Biochemist: The target is a flavoprotein domain-containing protein from Actinomycetes: MGEQRRLTLAVTGAGGTRMARYVLSALVRDERVGHVDLLVSEAGRTLIAHEFGGSQADDPVERLLGERHDKVAAYDPEDLTAPMVSGSYPTWGMVVVPCALGVVGRIAQGQANTLLERAADVCLKERRELVLCDARRPSTSSTCATWRRSPRPAPSCTR

The starting design is a 65-residue minibinder: DLLWILALRRVPGGRYAPEIEFAESDEELARRVFALFDNPTPEPASPLTLEEVVEEVRRRMREAQ

Where do they meet?

Structural biologist: The binder's first strand pairs with the target strand running from Leu130 to Asp134. Its first helix covers a largely hydrophobic surface including target Met19, Leu27 and Val95, and its second lies against target Leu101 and Val104. All structures and binding effects here are computed, not measured.

Biochemist: In the first round, does M61I outperform the starting design?

Structural biologist: Yes, it is predicted to, and becomes the running best. Met61, in the binder's second helix, has no stable contact, while Ile61 grazes target Leu101. Binder Leu36 also gains packing against target Val131, and binder Thr41 hydrogen-bonds to target Glu129, so the benefit may be indirect.

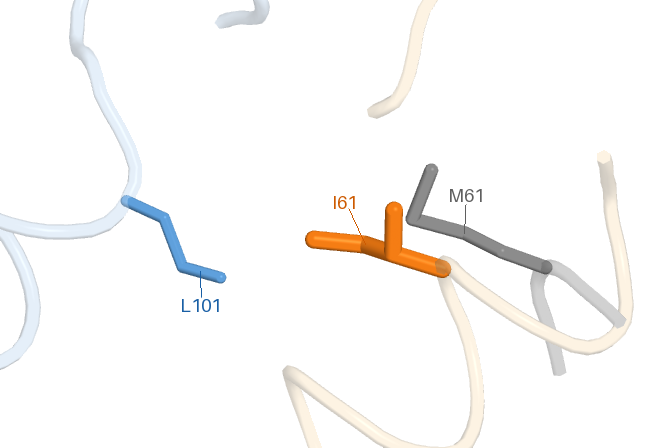
M61I beside target Leu101, with the old side chain gray, the new one orange and the target blue. In every panel, a dashed line is a polar contact in that particular model; the text follows the consensus of the predictions, so the two can differ.

Biochemist: Does P12E hurt or help binding?

Structural biologist: Neither, in the predictions, so it is set aside. On the binder's first strand, proline's packing against target Arg127 gives way to a salt bridge, apparently an even trade.

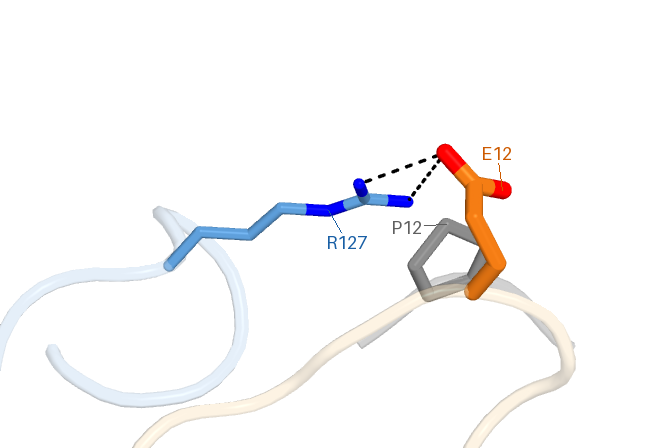
P12E beside target Arg127.

Biochemist: Is P12E+V57A a weaker or stronger partner?

Structural biologist: Stronger, by prediction, and both mutations are kept. Binder Glu12 again pairs with target Arg127, while Ala57 in the second helix rests on target Leu101 as valine did. Since P12E alone made no difference, I infer that alanine helps, alone or with the glutamate, perhaps by fitting a tight space.

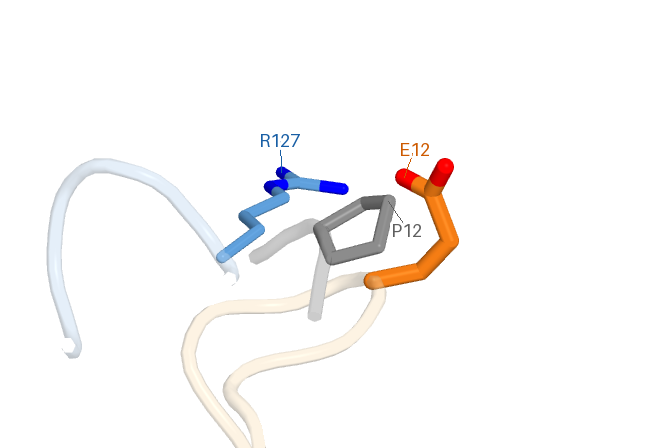
P12E with target Arg127.

Biochemist: Is the binder worse after E12F+F34Y?

Structural biologist: Yes, its computed binding is far worse. Phe12 loses the salt bridge and only brushes target Arg127. In the first helix, Tyr34 gains hydrogen bonds to target Asp30 and Arg32 but loses phenylalanine's packing against Val33 and Trp92. The hydroxyl may draw the ring off that hydrophobic patch, though neither mutation is isolated.

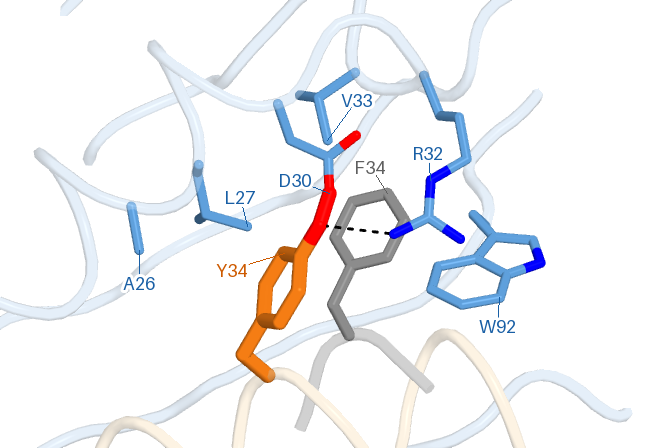
F34Y among target Leu27, Asp30, Arg32, Val33 and Trp92.

Biochemist: Does I20V outperform the running best?

Structural biologist: No, they are predicted to perform alike, so isoleucine stays. Neither side chain makes lasting target contact from this spot on the second strand.

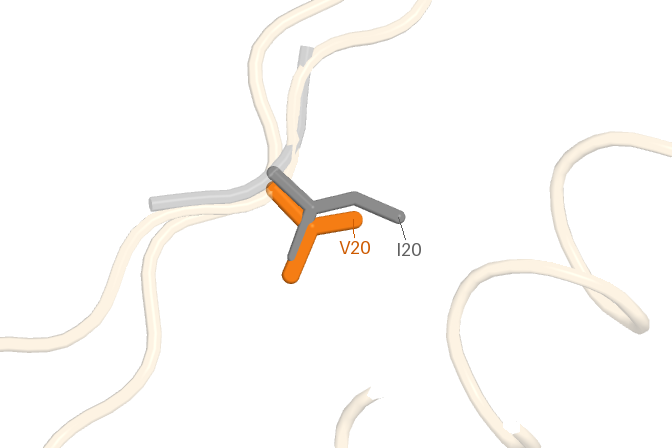
I20V, with no target residue close enough to draw.

Biochemist: Does R10L+Y16F hurt or help?

Structural biologist: Neither, as modelled. Both strand positions still lean on target Leu124, suggesting that this contact needs neither charge nor hydroxyl. Binder Leu10 also reaches target Arg127, whose salt bridge to binder Glu12 disappears. The running best stands.

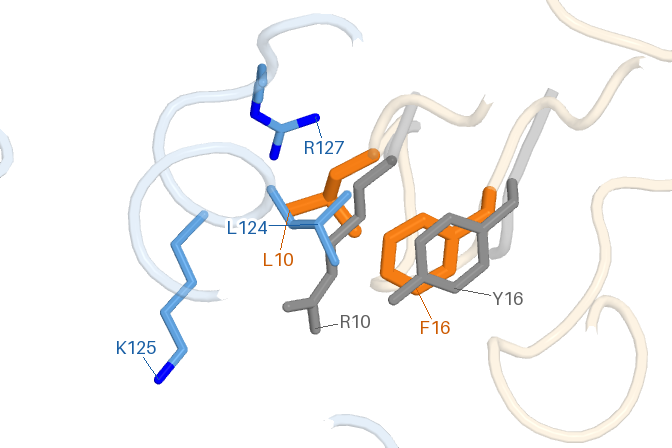
R10L+Y16F near target Leu124, Lys125 and Arg127.

Biochemist: Is R9N+T41Y a weaker or stronger partner?

Structural biologist: Far weaker, the prediction says. Binder Arg9 lies along target Arg127 and Glu129, whereas the shorter, neutral asparagine hardly reaches Glu129. In a binder loop, Tyr41 loses threonine's light touch on that glutamate, and the whole binder shifts. Either mutation could be loosening its hold there.

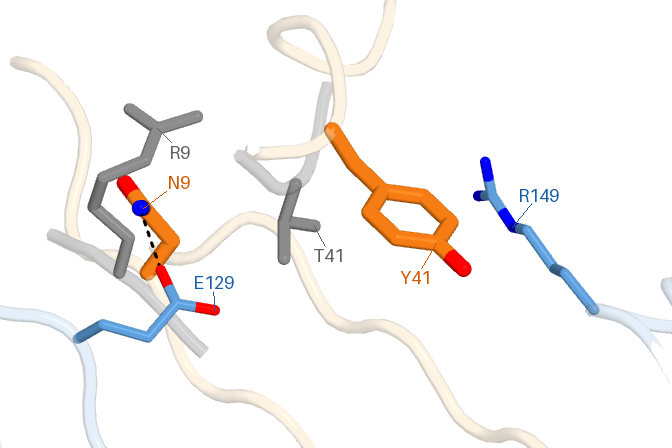
R9N+T41Y near target Glu129 and Arg149, with the old binder laid onto the new pose.

Biochemist: Is binding worse after L2K+E12D?

Structural biologist: No, it is expected to be about the same, and neither is kept. Binder loop position 2 has no settled contact either way, and Asp12, though shorter than glutamate, preserves the salt bridge to target Arg127.

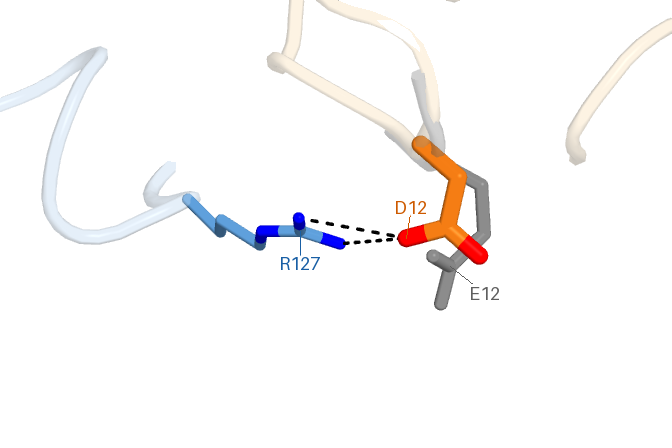
E12D beside target Arg127.

Biochemist: Does P18F+S46N outperform the running best?

Structural biologist: Yes, predicted binding improves, and both carry forward. Neither position 18 in the second strand nor 46 in a loop holds a target contact, before or after. Elsewhere, target Arg136 gains a backbone hydrogen bond with binder Leu2 and packing from binder Ile61. The contacts don't show how either mutation brings that about.

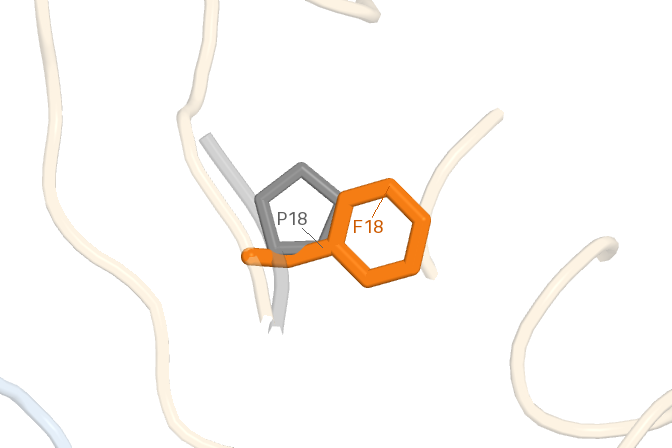
P18F, with no target residue near enough to show.

Biochemist: Does L50I+I61Y hurt or help?

Structural biologist: It hurts predicted binding. In the second helix, Ile50 sits on target Val104 and Ala108 as leucine did. Tyr61 gives up isoleucine's packing on target Arg136 and merely skims Asp134, and binder Leu2 loses its backbone bond. That points toward the bulky tyrosine without clearing Ile50.

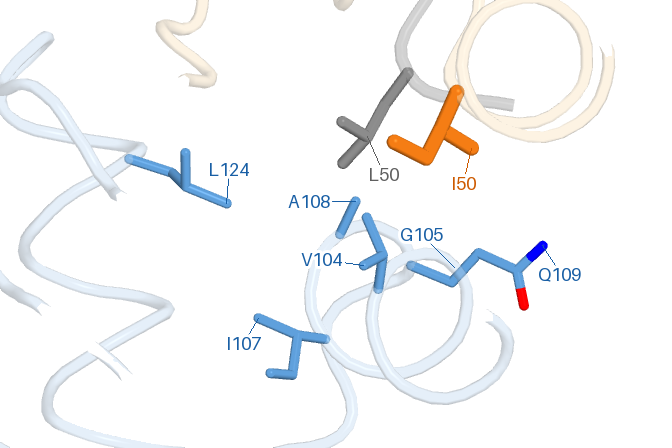
L50I near target Val104, Ile107 and Ala108.

Biochemist: Is L50Y+A57R a weaker or stronger partner?

Structural biologist: Much weaker, as computed. Binder Tyr50 trades packing on target Val104 for a hydrogen bond to its backbone, and Arg57 leaves target Leu101 for a salt bridge with Asp134. Meanwhile binder Trp4 loses its packing against target Leu101, Leu132 and Cys133. The larger side chains may disrupt hydrophobic packing that new polar bonds cannot replace.

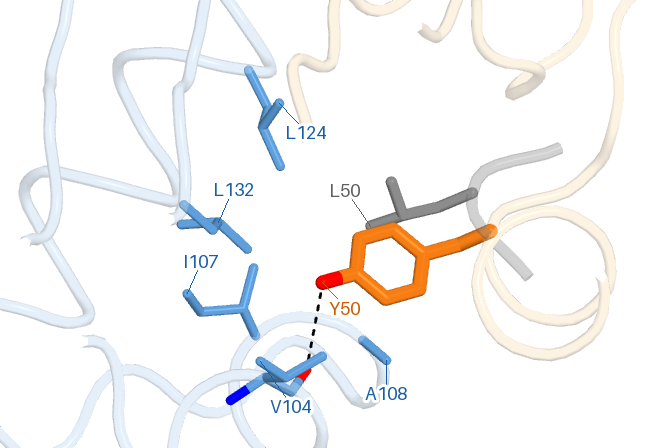
L50Y near target Val104, Ile107, Ala108 and Leu132.

Biochemist: Is the binder worse after E43D?

Structural biologist: No, modelled binding is about the same, and glutamate stays. This loop position keeps its charge and has no regular target partner with either residue.

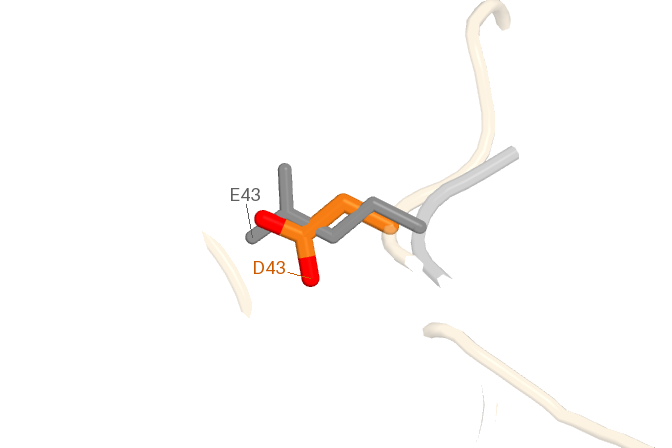
E43D, with no target residue within drawing range.

Biochemist: Does L2P+F37I outperform the running best?

Structural biologist: No, they are predicted to bind alike, so neither is adopted. Binder Pro2, lacking an amide hydrogen, loses the backbone bond to target Arg136. In the first helix, Phe37 fills a pocket including target Leu7, Trp92, Val95 and Val131. Ile37 instead lies against target Arg5 and Arg32, with a backbone hydrogen bond to Trp92. New contacts from binder Leu3 and Trp4 to target Asp134 may compensate.

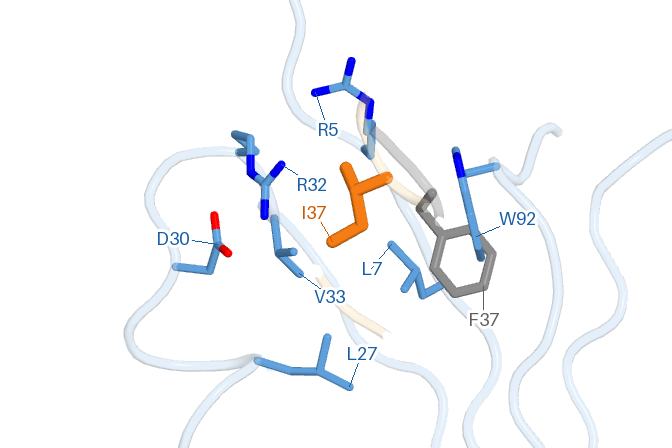
F37I among target Arg5, Leu7, Arg32 and Trp92.

Biochemist: Does F37W+D38Q hurt or help?

Structural biologist: It hurts, according to the prediction. Trp37 still meets target Leu7 and Val95 but loses Trp92 and Val131, while neutral Gln38 reduces a salt bridge with target Arg32 to simple packing. Binder Phe34 also sheds contacts. Crowding, the lost charge or both could be responsible.

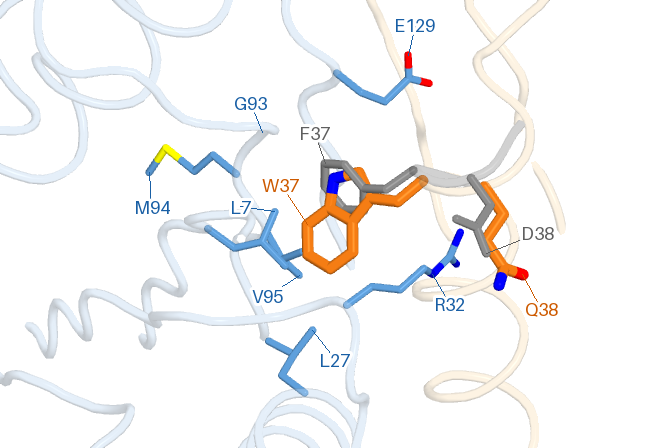
F37W+D38Q near target Leu7, Leu27, Arg32 and Val95.

Biochemist: Is Q65Y a weaker or stronger partner?

Structural biologist: Apparently neither, as modelled, so glutamine remains. Tyrosine turns a glancing contact with target Arg136 into fuller packing, which may count for little at the binder's very tip.

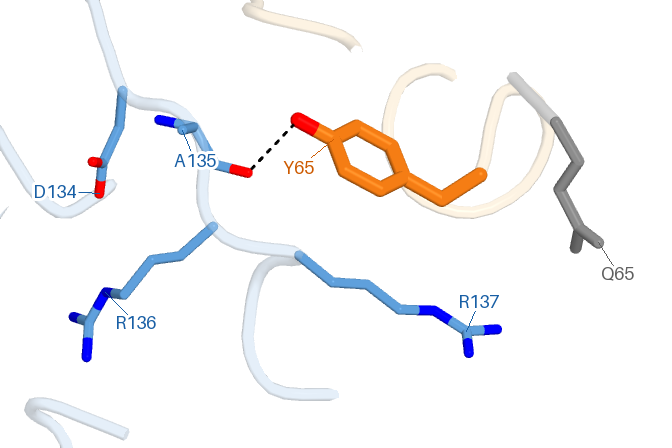
Q65Y near target Asp134, Ala135, Arg136 and Arg137.

Biochemist: Is binding worse after A7G+F37S?

Structural biologist: Yes, it is predicted to be worse. On the first strand, Gly7 keeps alanine's faint contact with target Glu129 and Leu130, but not Val131. Ser37 makes a backbone hydrogen bond to target Arg5 yet retains only Trp92 from phenylalanine's pocket, and the binder shifts. Lost hydrophobic packing or a more flexible strand could explain it.

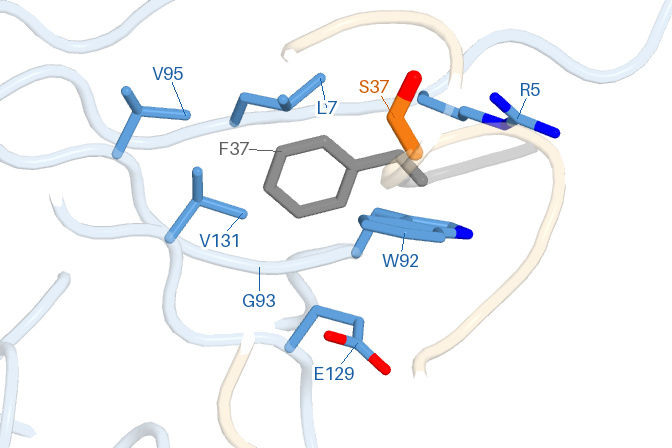
F37S among target Arg5, Leu7, Trp92, Val95 and Val131.

Biochemist: Which design is best overall?

Structural biologist: The one carrying P12E+P18F+S46N+V57A+M61I, predicted to bind far better than the start, with a confidently modelled interface: DLLWILALRRVEGGRYAFEIEFAESDEELARRVFALFDNPTPEPANPLTLEEVVEEARRRIREAQ

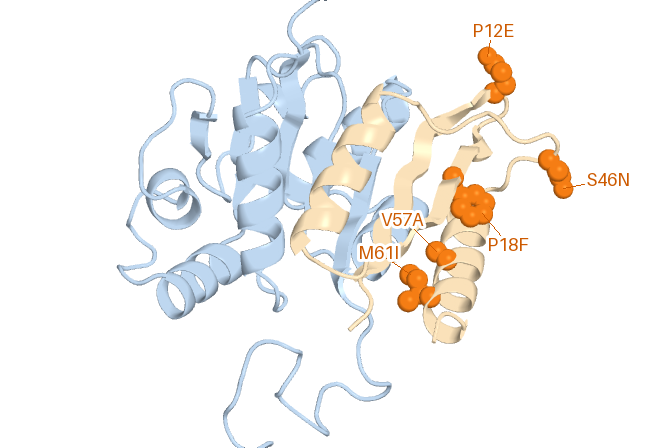
The final complex, with the target pale blue, the binder pale orange and side chains that differ from the start as orange spheres.

Biochemist: So what does this target want from a binder?

Structural biologist: The predictions favor a paired strand flanked by hydrophobic packing. Binder Trp4, Leu6 and Leu8 make backbone bonds to target Asp134, Leu132 and Leu130, though no round varies them. Binder Arg9 and Thr41 offer a positive charge and hydrogen bonds to target Glu129.

On the first helix, they favor phenylalanines at 34 and 37 around target Trp92, with Asp38 facing target Arg32, although isoleucine at 37 is tolerated alongside L2P. On the second, they favor Leu50 against target Val104, a small alanine at 57 against target Leu101, and isoleucine at 61. Binder Phe18 and Asn46 help as a pair for unclear reasons, while position 12 accepts proline or either acid.

They argue against bulky polar residues on the second helix's contact face, tyrosine at 34, tryptophan or serine at 37, and losing the partners of target Glu129, though each warning comes from paired mutations. Above all, they give no reward here for trading hydrophobic packing for a new hydrogen bond or salt bridge.